# Fitting a helical minibinder to archaeal translation initiation factor 5A

A lysine flanked by another lysine and an arginine marks a strongly basic strand of archaeal translation initiation factor 5A. This protein was the target for a 68-residue helical minibinder, which a script mutated round by round, always starting from the best design so far, the current lead. All structures and binding outcomes described here came from computation, and none was measured.

Target sequence: MPTKRTEIRNLDQGDYIMMDEEPCKITKMQVSSPGKHGSAKANITAEGLFDGKKRNMINPVDTKVDVPIVERKDGQVISISGTTVQLMDMETYDTFEVKVTDESKLDKLTEGEETTYMEAVDKKKII

Starting binder: DRLGRLMDELAEMLEELKSRGLQEKYMPAQEAFLERQEAVDSDEDYADIAEEILAFFKAKLAEEAANQ

Co-folded model of the target and the binder:
Amino acid sequence: MPTKRTEIRNLDQGDYIMMDEEPCKITKMQVSSPGKHGSAKANITAEGLFDGKKRNMINPVDTKVDVPIVERKDGQVISISGTTVQLMDMETYDTFEVKVTDESKLDKLTEGEETTYMEAVDKKKII
Amino acid sequence: DRLGRLMDELAEMLEELKSRGLQEKYMPAQEAFLERQEAVDSDEDYADIAEEILAFFKAKLAEEAANQ
């Protein structure tokens, strides 16, 4: 479930990558070709899916990295208390809490209605 | 092989910034330089920008050490 392994050369902008144990989405990626004597290197900028922090790395394109498995699931809003929202997954009926600090997203949630949430590496957020 | 050498040095510099907890502080600068590198068409111009980045971060690391 949590991750799969690949080489950086197989990734591009919009793909997912694990950086510092956080699932991230690549926002920029540039590959430099250092002529005939060196290996190509990728300069990657990515943003953490759950912590929102930007990160960067430069590594050869044949560097192996982990790619998080990212799922989009449906949950029913059970309760809203401040910024804490309780959801129930519509397939498993498991319940859990997520934080929603974005006021525009929080204002659009309604108890009893379904919403989509993202799950990666046991972390969850409403999208 | 100037570009390869500069990119190796830049990779080491970024790891140094990260090990010192400075990655987030200098992320805006790194993004600005990457954007400039994306805009050029030649390896020579790309390498020139990489050299500029290295000089910038070397100066910033020396500045951070002096303030400890």

## The helical scaffold and its amino terminus

In round 1, with p.Ile53Tyr in helix 3, the binder was predicted to bind about as well as before. Neither version could be placed confidently on the target, so no contacts could be compared, and the starting design remained the current lead.

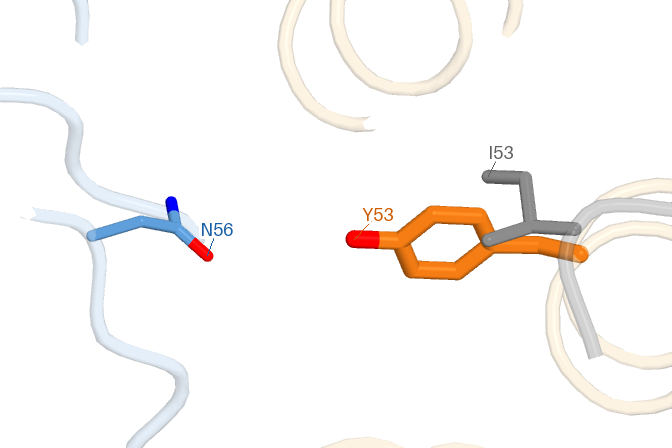
The p.Ile53Tyr site with target Asn56, showing the old side chain in gray, the new one in orange and the target residue in blue. Dashes in these pictures mark polar contacts in a single prediction; only those that persist from model to model count as bonds in the text.

Round 2 introduced p.Asp1Asn, which left predicted binding essentially unchanged. Removing a negative charge from the terminal loop still gave no reliable pose, and the mutation was dropped.

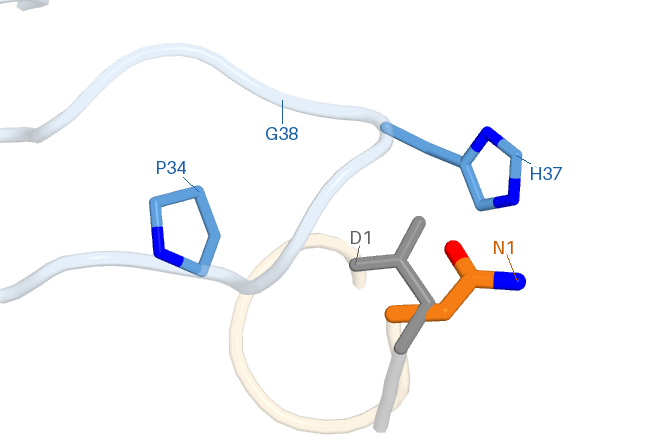
The p.Asp1Asn site with target Pro34, His37 and Gly38.

Against the current lead, p.Glu24Lys in round 3 was predicted to be stronger. The binder now had a defined pose, yet Lys24 in helix 2 made no consistent contact with the target, leaving the gain without a direct explanation. The mutation was carried forward.

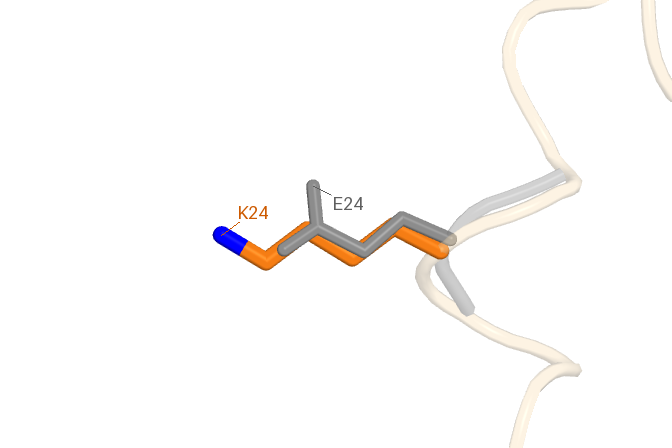
The p.Glu24Lys site, with the old binder superposed on the new pose and no target residue near enough to draw.

## Helix 2 along the basic strand

With p.Glu35Asp in place in round 4, the binder was expected to bind worse. Glu35 had only grazed target Lys54, and shortening it by a methylene left the pose uncertain. The interface may have been too marginal to absorb even a conservative change, and Glu35 stayed.

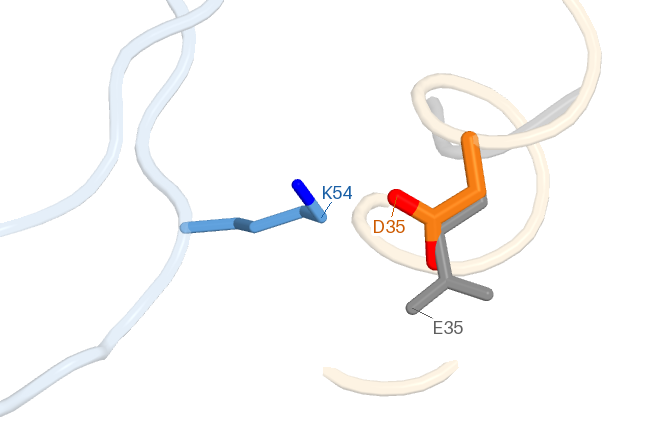
The p.Glu35Asp variant superposed on the earlier pose, with target Lys54.

In round 5, p.Met27Gln made the modelled binding far tighter. Whereas methionine had merely brushed target Lys54, glutamine hydrogen-bonded to its backbone, chemistry well suited to a strand with exposed peptide groups. Further along the helix, binder Gln30 gained a hydrogen bond to target Asn56, Glu31 bonded to the backbone of target Lys54, and Leu34 settled against target Arg55, although Met7 lost its contact with target Gln30. The new amide seemed to align the helix with the strand, and it joined the current lead.

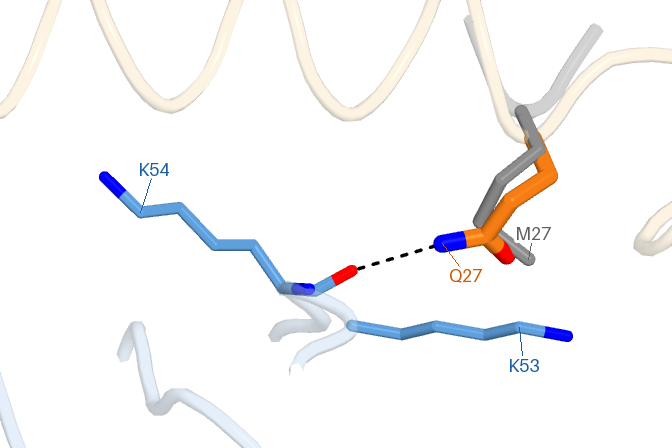
The p.Met27Gln site with target Lys53 and Lys54.

Compared with that design, p.Gln30Asn in round 6 gave stronger predicted binding and was also kept. The shorter amide preserved the hydrogen bond to target Asn56, while binder Met7, Leu34 and Tyr46 gave up packing against target Lys41, Lys54 and Asn43, respectively. Asparagine may have spanned the gap more comfortably, although the contacts alone did not account for the improvement.

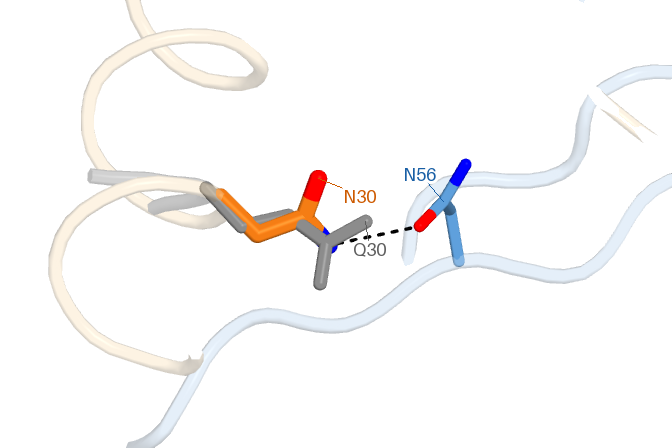
The p.Gln30Asn site with target Asn56.

Carrying p.Leu34Asp in round 7, the binder was predicted to bind far worse. Leucine had rested against target Thr45, Arg55 and Asn56, whereas aspartate yielded no dependable pose. Despite the positive charge nearby, a small carboxylate apparently could not replace that nonpolar packing.

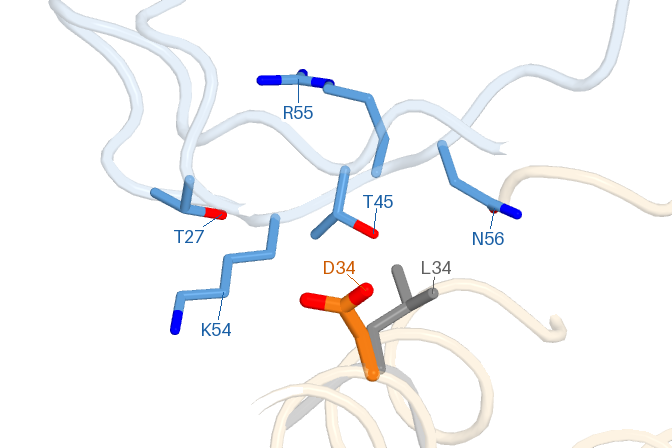
The p.Leu34Asp variant superposed on the earlier pose, with target Thr27, Thr45, Lys54, Arg55 and Asn56.

The reversion p.Gln27Met in round 8 greatly loosened the computed binding. Gln27 had lain against target Lys53 while bonding to the backbone of target Lys54, and without it the binder could not be placed with confidence. This agreed with round 5 in pointing to the amide, which methionine lacks.

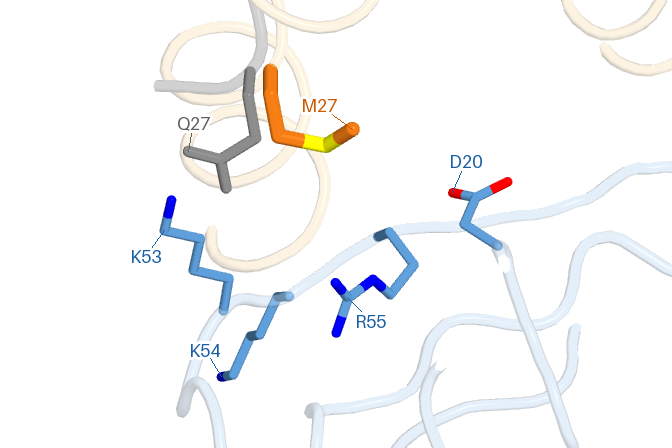
The p.Gln27Met variant superposed on the earlier pose, with target Asp20, Lys53, Lys54 and Arg55.

Relative to the current lead, p.Asn30Ile in round 9 was predicted to be far weaker. Isoleucine could not hydrogen-bond to target Asn56 and found no steady partner. Also lost were the bond from Glu31 to the target Lys54 backbone, the packing of Leu34 against target Arg55, and the backbone hydrogen bond from Gln37 to target Lys28. Binder Met7 and Tyr46 regained their packing against target Lys41 and Asn43, which did not compensate.

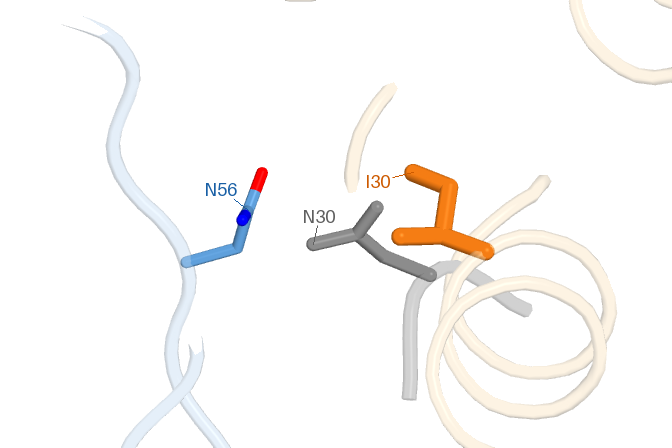
The p.Asn30Ile site with target Asn56.

With p.Asn30Thr in round 10, the binder was again expected to bind far worse. The same contacts were lost and gained as with isoleucine, so polarity alone appeared insufficient. Both amides had reached target Asn56, whereas neither β-branched residue had, and Asn30 was retained.

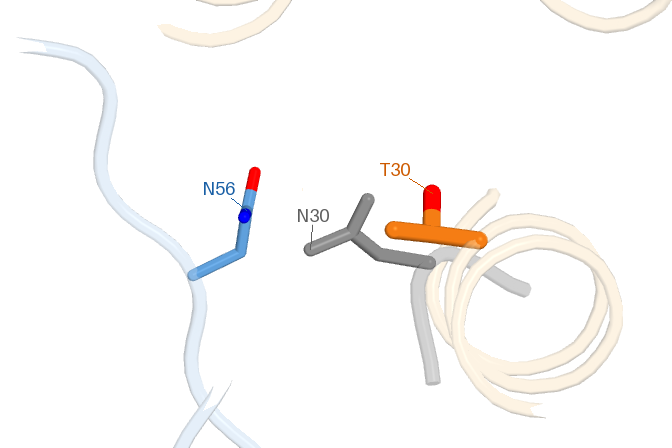
The p.Asn30Thr site with target Asn56.

## The start of helix 1

In round 11, p.Leu3Pro made the predicted binding much less tight. Leu3 had packed against target Gln30 and Ser32, and the proline variant had no trustworthy pose. Proline probably removed that packing and may also have distorted the first turn of the helix.

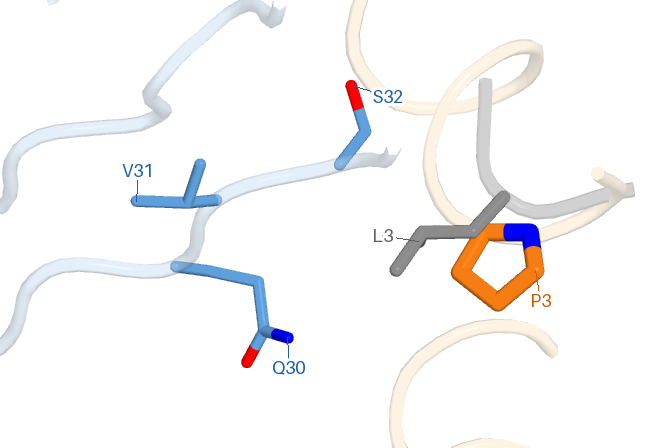
The p.Leu3Pro variant superposed on the earlier pose, with target Gln30, Val31 and Ser32.

Set against the current lead, p.Leu3Tyr in round 12 was computed to be far weaker. Tyrosine kept contact with target Ser32 but lost target Gln30. Together with the proline result, this suggested that leucine's shape mattered for engaging both residues, and Leu3 stayed.

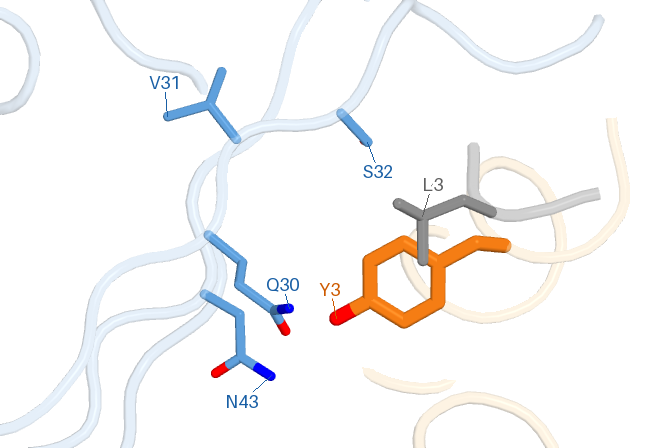
The p.Leu3Tyr site with target Gln30, Val31, Ser32 and Asn43.

## The surroundings of target Lys54

With p.Glu35Asp tried again in round 13, the binder was predicted to bind about equally well. Glutamate's packing against target Lys54 gave way to a salt bridge from aspartate, and Leu34 also touched that lysine. Unlike in round 4, the binder now carried Gln27 and Asn30, which perhaps steadied it enough to tolerate the change. The current lead nevertheless kept Glu35.

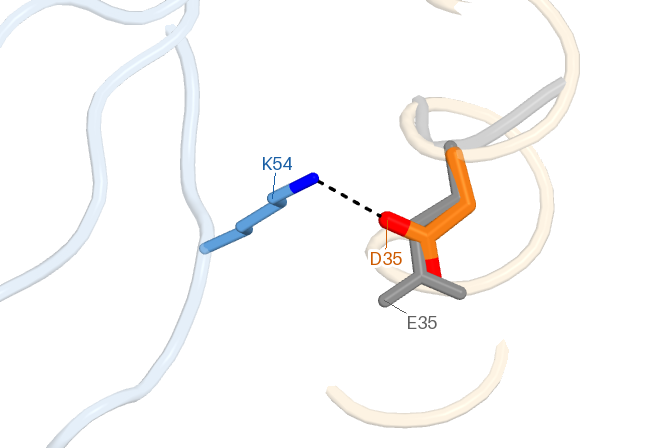
The p.Glu35Asp site with target Lys54.

In round 14, p.Leu34Trp sharply loosened the modelled binding. Tryptophan retained leucine's target partners, Thr45, Arg55 and Asn56, and added Lys54, while binder Met7 and Tyr46 again packed against target Lys41 and Asn43. However, binder Asn30, Glu31 and Gln37 lost their hydrogen bonds to the target, suggesting that the bulky indole displaced helix 2.

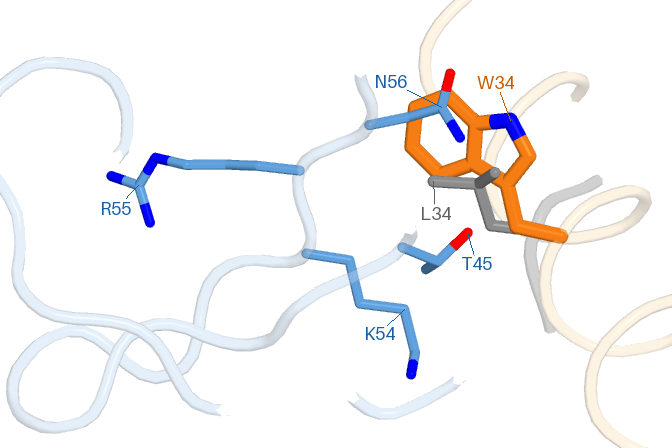
The p.Leu34Trp site with target Thr45, Lys54, Arg55 and Asn56.

Beside the current lead, p.Gln27Val in round 15 was predicted to be far weaker. No reliable pose remained, presumably because valine, like methionine, could not supply glutamine's hydrogen bond to the backbone of target Lys54. It also offered less reach toward target Lys53.

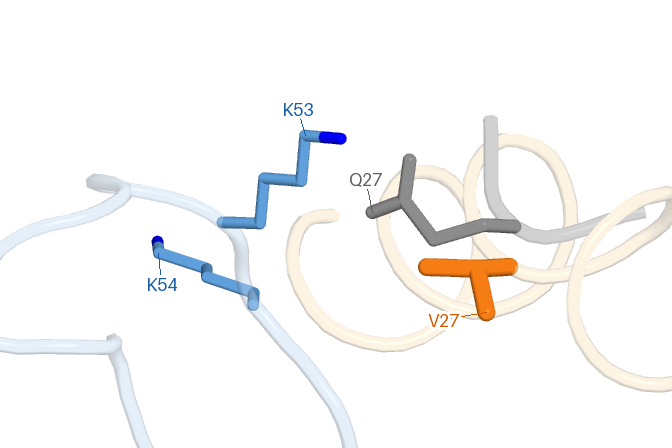
The p.Gln27Val variant superposed on the earlier pose, with target Lys53 and Lys54.

With p.Leu34Ile in round 16, the binder was expected to bind worse, though the loss was smaller than with aspartate or tryptophan. Isoleucine kept leucine's partners and added target Lys54, and Met7 regained target Lys41. Meanwhile, Leu3 stopped packing against target Gln30, as did Glu38 and Tyr46 against target Lys28. Branching nearer the backbone may have tilted the binder, and Leu34 was retained.

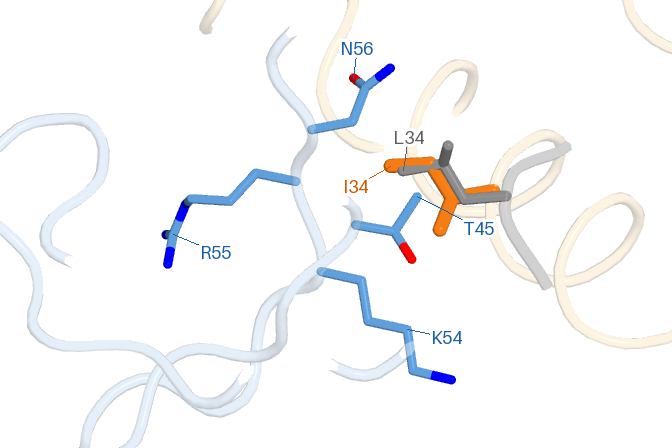
The p.Leu34Ile site with target Thr45, Lys54, Arg55 and Asn56.

## The interface as a whole

The best design overall was p.Glu24Lys/p.Met27Gln/p.Gln30Asn, which had a confidently modelled interface and was predicted to bind far better than the start.

Final binder: DRLGRLMDELAEMLEELKSRGLQKKYQPANEAFLERQEAVDSDEDYADIAEEILAFFKAKLAEEAANQ

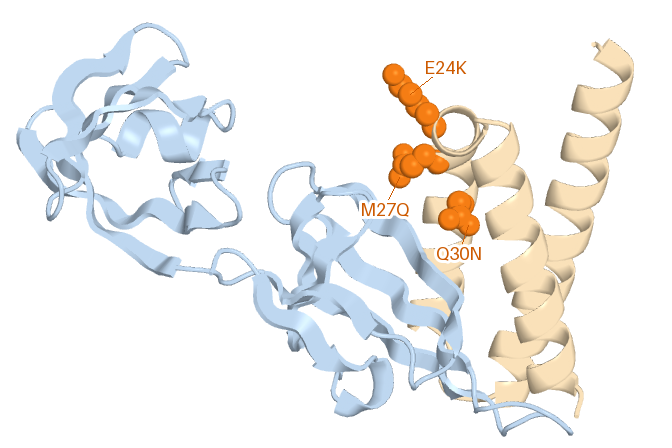
The final complex, with the target in pale blue, the binder in pale orange and the side chains that differ from the start as orange spheres.

The predictions favored amides on helix 2 facing the basic strand: glutamine at position 27 for the backbone of target Lys54, and asparagine, ahead of glutamine, at 30 for target Asn56. They favored leucine at 34, against target Thr45, Arg55 and Asn56, and at 3, against target Gln30 and Ser32. Lysine was preferred to glutamate at 24 for reasons the contacts left open, while either acidic residue served at 35 in the final interface.

Other modelled contacts were never tested by mutation. Binder Met7 lay against target Gln30, Ser32, Ala42 and Asn43, and binder Leu10, Ala11 and Leu14 covered target Ile58. Asp8 and Glu38 formed salt bridges with target Lys41 and Lys54, respectively, and binder Glu31, Gln37, Val40, Asp43 and Tyr46 added hydrogen bonds.

The predictions disfavored nonpolar residues at binder position 27, β-branched residues at 30, proline or tyrosine at 3, and an acidic, bulky or β-branched residue at 34. Above all, they favored preserving the hydrogen bonds of helix 2 over gaining extra packing at their expense.